# Mutating a nanobody against a bacterial dinitrogenase iron-molybdenum cofactor protein

A lysine on a helix of the target, a bacterial dinitrogenase iron-molybdenum cofactor protein, places a positive charge beside a largely hydrophobic patch. The binder modelled against this site is a 113-residue nanobody. All structures and effects on binding described here are computed predictions, not measurements.

Target sequence: MKVAFAIEAGDGLNAQVCPNFGRAPRFLIVDSKDNSTEVLENKAAQEAHGAGTGAAAMISKHGVQAIVAGRFGPKAFDALSAAEIAMYEAPADQTVKTVLVQIQAGTLKKL

Starting binder: QVQLVESGGGLVQPGRSLRLSCAASGYISTVALMAWYRQAPGKQRELVASIFGDGETYYADSVKGRFTISRDNGKNTVYLQMNSLKPEDTAVYYCNVMFFDYWGQGTQVTVSS

Structure prediction before any mutation:
Amino acid sequence: MKVAFAIEAGDGLNAQVCPNFGRAPRFLIVDSKDNSTEVLENKAAQEAHGAGTGAAAMISKHGVQAIVAGRFGPKAFDALSAAEIAMYEAPADQTVKTVLVQIQAGTLKKL
Amino acid sequence: QVQLVESGGGLVQPGRSLRLSCAASGYISTVALMAWYRQAPGKQRELVASIFGDGETYYADSVKGRFTISRDNGKNTVYLQMNSLKPEDTAVYYCNVMFFDYWGQGTQVTVSS
């Protein structure tokens, strides 16, 4: 299973969740299959148009089942929904670690 | 793939202690999130405690100060030390690793006079 996190600057599970999915500078992908992490640079973040749909396409190509961000724009929401990627909203001042525990506890808001 | 086997459960009187073990086979990353859950009859499975590869921990409010999660990466084992047990702690206890659909058979803990 792969879960992606829209993250600000930071390293690994201590990175802070980015408030905007499409404009996040990076994504952290956590893969439970081999217990690995991978960082993706979000090239769509600098596009004048379509950052949210571009980010959604990139995440979809990596086989992600769920994505966490502070918020999702309507075009990103539609693209992620069409790709059957679950969306979770997390407060932007929280780390990936904190959000992982909330997912485990079933207390994180799923869209 | 990782296989997880829980052990250490039993029947004990209130106020006593038990130590649960979760033996993992296969590879577990040092950054993996491992956890103990429990499920009482007729209730949903609930998170009890979590531990990250760097040793940071989380506890549910109902067990704080009484339960301690720990791990021994050299043995691929996670432990749950359960002190001051109460009848409300009666449940099947399961261990789990990050985000998943795999659950072992669990280990039964029964706290009763």

Numbering runs sequentially along each chain, not by an antibody scheme. Initially, binder D54 and E56 form salt bridges with that lysine, K97. Binder L33, F52 and Y58 lie against its helix, M98 and F99 cover neighbouring hydrophobic residues, and S29 and A32 meet target N35.

Each mutant is built on the baseline, the best design so far, and compared with it.

## D54→N + Y58→F

Is binding preserved with D54→N + Y58→F?

Result: No, it is predicted to fall. In the baseline's CDR2, D54 pairs with target K97 and Y58 rests on target V101. The mutant cannot be placed reliably. Losing the negative charge is a plausible cause, but the missing tyrosine hydroxyl may also matter.

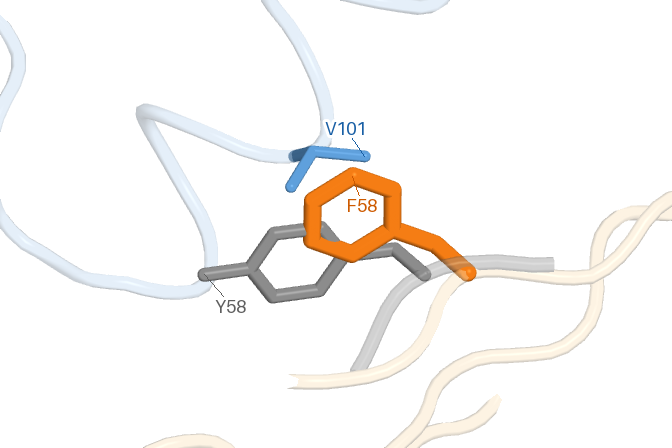
Y58→F near target V101, with the old side chain gray, the new one orange and target residues blue. Dashes in these pictures mark polar contacts in a single prediction; the discussion ignores those that don't recur across predictions.

## E56→H

Should E56→H be avoided?

Result: Yes, predicted binding drops sharply. The mutation removes the CDR2 carboxylate that pairs with target K97, and no dependable pose emerges. Histidine, mostly neutral, probably cannot replace that attraction.

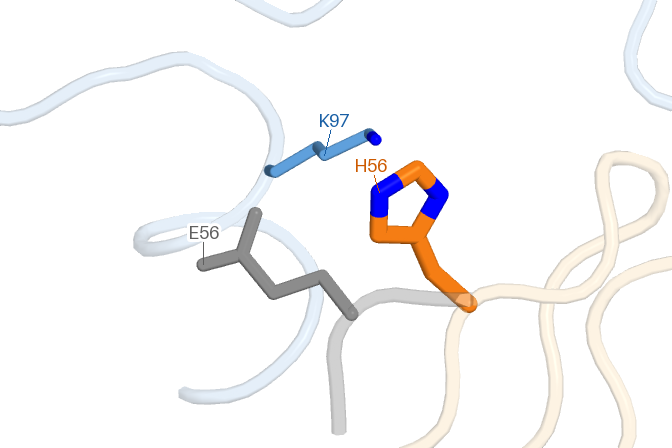
E56→H beside target K97.

## M98→Q + F99→W

Is M98→Q + F99→W likely to hurt the interaction?

Result: Yes, it is expected to weaken it. In CDR3, residue 98 trades target V30 for the polar S32 and N35. Binder W99 keeps target V3, L100 and I103 and adds Q104, but leaves S32 and cedes M1 to binder F100. Either mutation could spoil the hydrophobic fit.

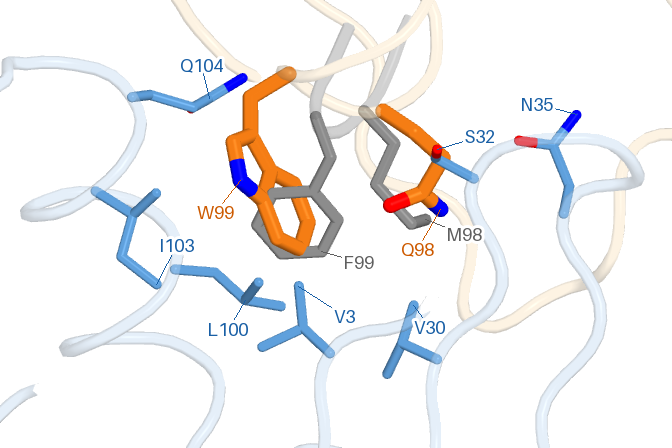
M98→Q + F99→W among target V3, V30, S32, N35, L100, I103 and Q104.

## G53→R

With G53→R, would the complex be more or less stable?

Result: More stable, as modelled. This CDR2 glycine has no consistent target contact, and arginine only grazes target N35. However, the backbone of binder A32 gains a hydrogen bond to N35, so the benefit may be indirect. G53→R joins the baseline.

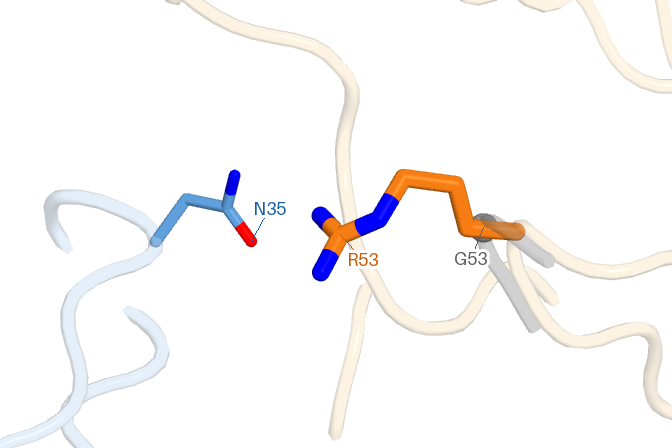
G53→R near target N35.

## V31→P

Does the V31→P mutant bind less or more avidly than the baseline?

Result: About equally avidly, by prediction. Valine and proline alike only skim target N35 from CDR1, so the contact changes little. The baseline keeps V31.

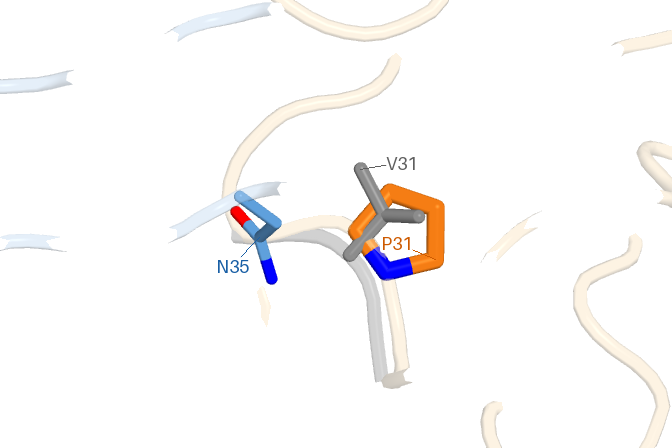
V31→P near target N35.

## L33→Y + F99→Y

Does binding hold up with L33→Y + F99→Y?

Result: No, computed binding is greatly reduced. In the baseline, L33 of CDR1 sits against target L100 and Q104, and F99 against target V3 and L100. The mutant has no trustworthy pose. Extra bulk and hydroxyl groups may suit this greasy surface poorly, though neither mutation can be singled out.

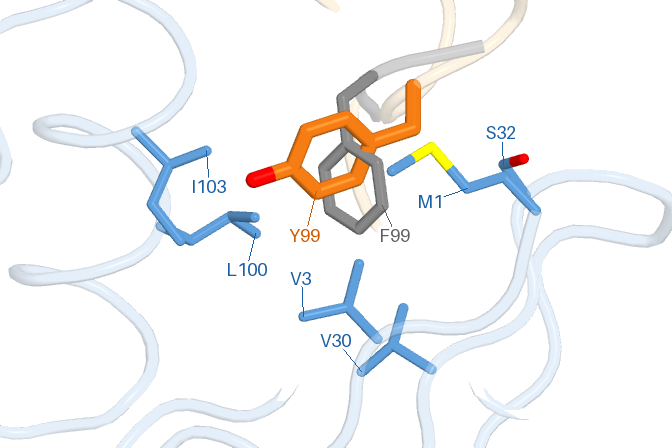
F99→Y among target M1, V3, V30, S32, L100 and I103.

## S29→V

Is S29→V one to avoid?

Result: Yes, predicted binding falls steeply. In the baseline, S29 of CDR1 hydrogen-bonds to target N35. Valine has no hydroxyl for that bond, a likely reason for the loss, although the mutant's placement is uncertain.

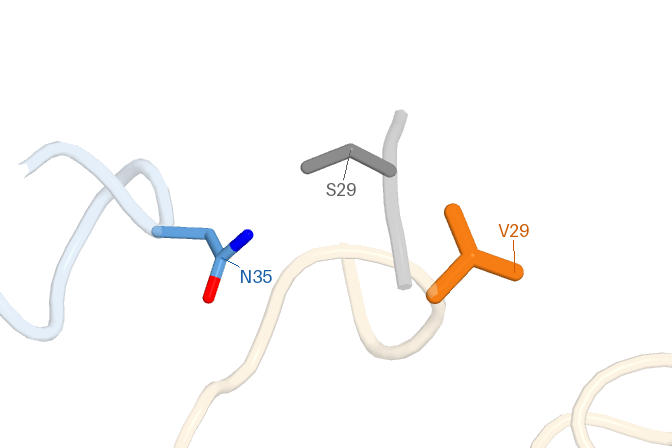
S29→V beside target N35.

## D54→M

Would D54→M harm the interaction?

Result: Yes, the predicted harm is large. Methionine cannot form the salt bridge to target K97, and no convincing complex is found. Since this mutation comes alone, it strengthens the case that the aspartate matters.

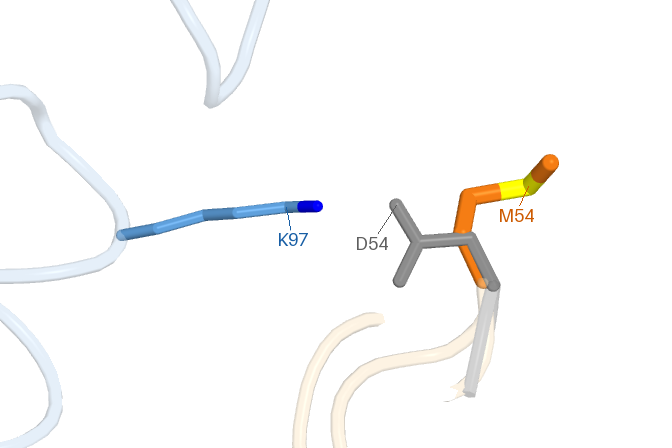
D54→M near target K97, with the mutant laid onto the earlier design's pose.

## Y27→R + F100→Y

Would Y27→R + F100→Y make the complex more or less stable?

Result: Less stable, by prediction. Y27 in CDR1 hydrogen-bonds to the backbone of target S32 and leans on N35, whereas arginine merely brushes target K33, a like charge. In CDR3, F100 touches that same lysine, but tyrosine finds no lasting contact. Either loss could contribute.

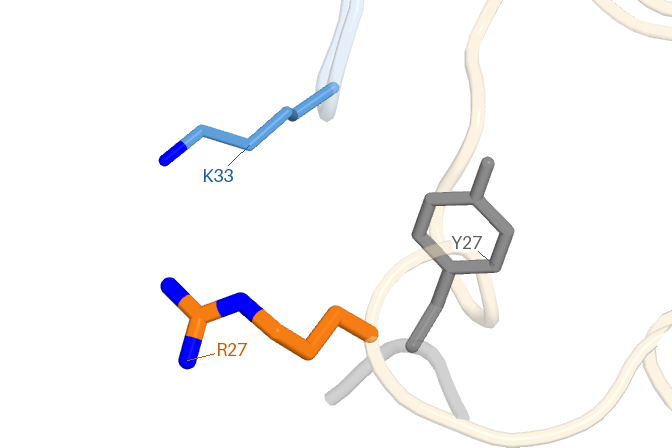
Y27→R near target K33, with the old binder laid onto the new pose.

## L33→W + F99→V

Does L33→W + F99→V bind less or more avidly than the baseline?

Result: Far less avidly, as computed. Binder W33 keeps target L100, leaves Q104 and reaches L13, V30 and N35. Its backbone bonds to N35, while that of binder A32 no longer does. The small V99 moves from target V3 and L100 to I103 and Q104, and binder F100 takes up target M1 and V3. The new contacts apparently do not make up for the displaced ones.

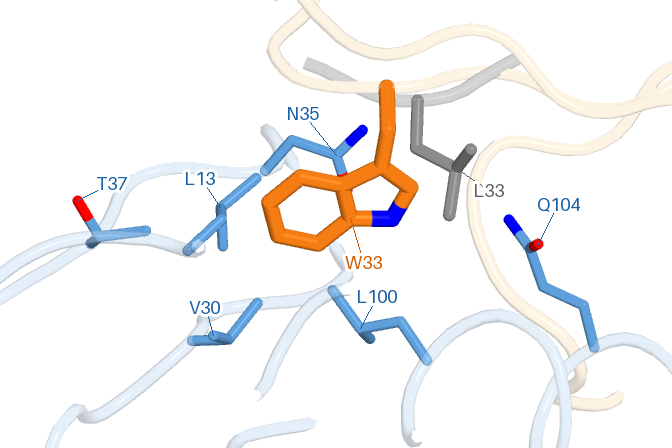
L33→W among target L13, V30, N35, T37, L100 and Q104.

## A32→I + E56→D

Is binding preserved with A32→I + E56→D?

Result: Preserved and greatly improved, according to the prediction. I32 keeps the backbone hydrogen bond to target N35 and also nestles against that residue, while the shorter D56 retains the salt bridge to target K97. Binder F52 gains target L100, and binder R53 hydrogen-bonds to the backbone of N35. This suggests a closer overall fit, though the credit cannot be divided. Both mutations enter the baseline.

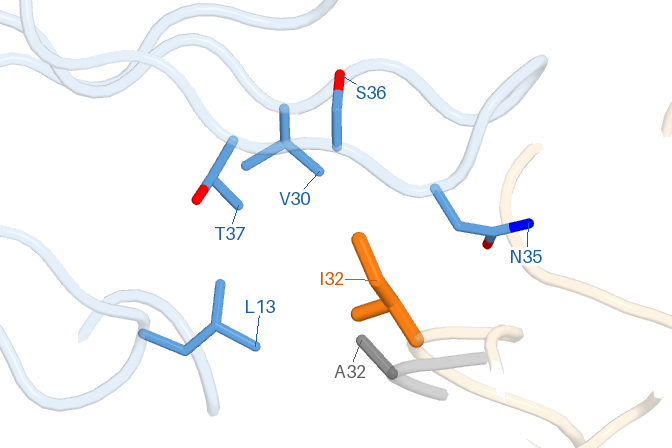
A32→I among target L13, V30, N35, S36 and T37.

## T30→S + I32→L

Should T30→S + I32→L be avoided?

Result: Yes, modelled binding drops heavily. Binder residue 30 hardly meets target N35 in either form. L32 contacts target L13, V30 and N35 but lacks the backbone hydrogen bond. Binder R53 also loses its bond to N35, and F99 loses target M1. The contacts point toward the altered branching at 32, without clearing T30→S.

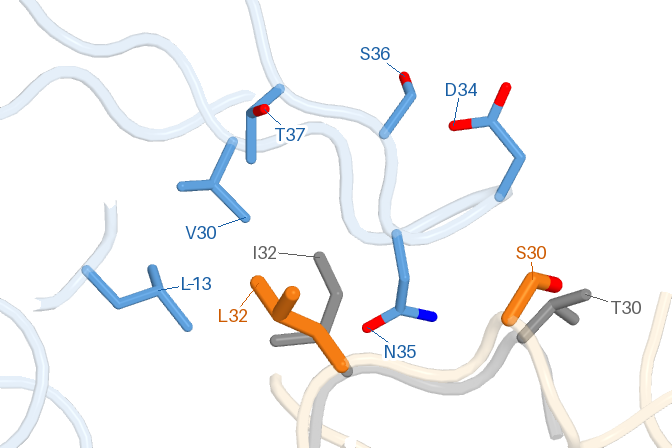
T30→S + I32→L among target L13, V30, D34, N35, S36 and T37.

## V31→P on the I32 and D56 baseline

Is V31→P likely to hurt the interaction in this setting?

Result: No, it is predicted to help. Proline still only skims target N35, but binder S29 gains hydrogen bonds that the current baseline lacks, to N35 and the backbone of target D34. Proline may stiffen CDR1 in a useful shape when I32 is next door, which would fit its earlier neutral outcome. V31→P is carried forward.

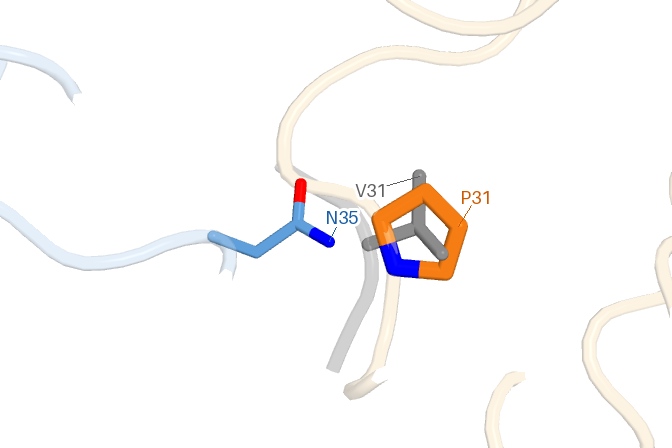
V31→P beside target N35.

## D54→E + F99→I

With D54→E + F99→I, would the complex be more or less stable?

Result: Much less stable, as modelled. E54 keeps the charge yet loses the salt bridge to target K97, suggesting that length matters too. I99 keeps target L100 but exchanges M1, V3 and S32 for I103 and Q104. Binder F100 picks up M1 and V3, while binder M98 loses target V30 and L100. Either mutation could be responsible.

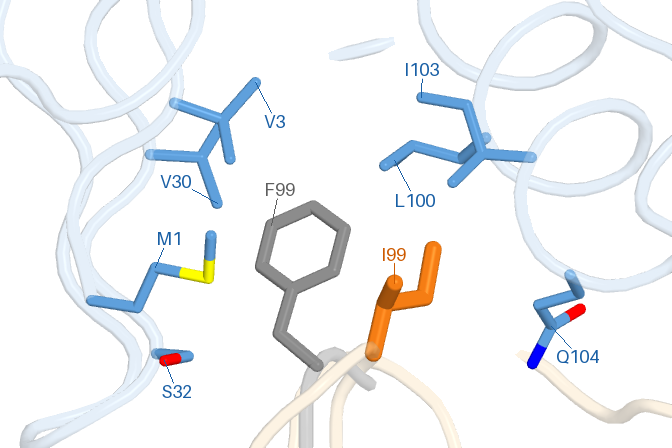
F99→I among target M1, V3, V30, S32, L100, I103 and Q104.

## L33→E

Does the L33→E mutant bind less or more avidly than the baseline?

Result: Far less avidly, by prediction. Glutamate hydrogen-bonds to target Q104 and, through its backbone, to N35, but gives up L100. Binder S29 loses its hydrogen bonds and M98 leaves target S32, although D56 and F99 add packing against target K97 and I103, respectively. Putting a charge where leucine covers hydrophobic surface probably costs more than the new bonds return.

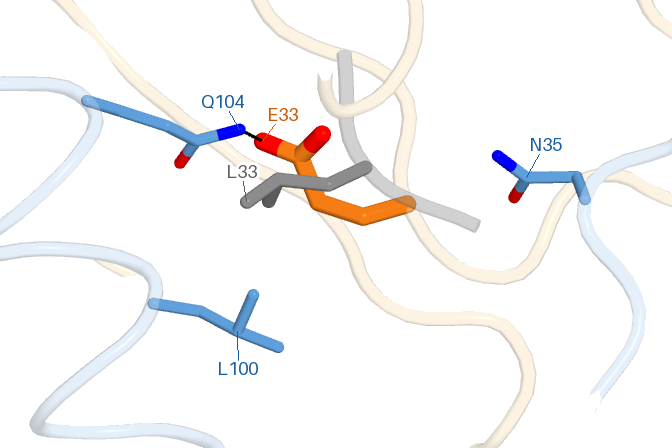
L33→E beside target N35, L100 and Q104.

## D56→Q + F99→Y

Is binding maintained with D56→Q + F99→Y?

Result: No, it is expected to weaken. Q56 replaces the salt bridge to target K97 with a hydrogen bond. Y99 keeps target M1, V3 and L100 and swaps S32 for I103, while binder M98 loses target V30. A cost for losing the charge would agree with E56→H, but the tyrosine may contribute.

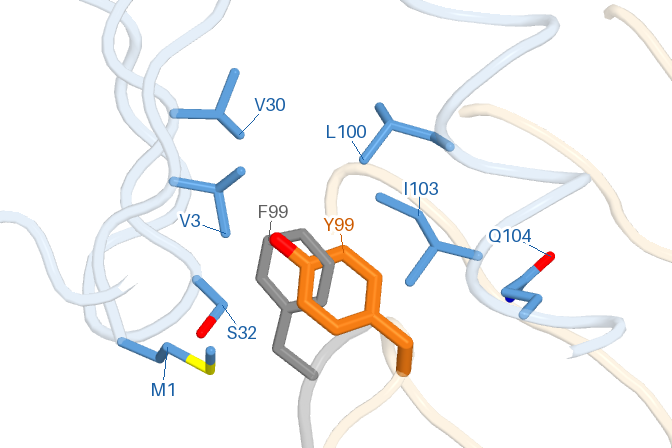
F99→Y among target M1, V3, V30, S32, L100, I103 and Q104.

## V31→P + A32→I + G53→R + E56→D

The best design overall carries these four mutations. It is predicted to bind far better than the starting nanobody, and its interface is modelled with confidence.

Final binder: QVQLVESGGGLVQPGRSLRLSCAASGYISTPILMAWYRQAPGKQRELVASIFRDGDTYYADSVKGRFTISRDNGKNTVYLQMNSLKPEDTAVYYCNVMFFDYWGQGTQVTVSS

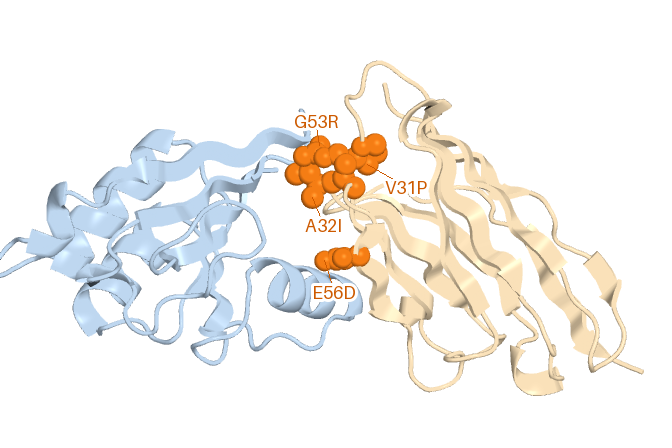
The whole final complex, with the target pale blue, the binder pale orange and side chains that differ from the start as orange spheres.

## What does this target want from a binder?

At target K97, the predictions favor negative charge from binder positions 54 and 56. Aspartate is preferred at 54, while either acid makes the salt bridge from 56.

Over the hydrophobic patch around target V3, V30 and L100, they favor keeping binder L33, M98 and F99, although the last two are never mutated alone. Binder F52 and Y58 also cover the helix, and framework Y37, L47 and S50 meet target Q104, but their individual preferences are untested.

Around target N35, they favor a hydrogen-bond network involving a small hydroxyl at binder position 29, the backbone of isoleucine at 32 and arginine at 53. Proline at 31 helps once I32 and D56 are present.

The predictions argue against neutralizing either acid, replacing the hydroxyl at 29 with a hydrophobic group, or putting a negative charge at 33. Paired mutations also caution against large aromatics at 33 and leucine at 32.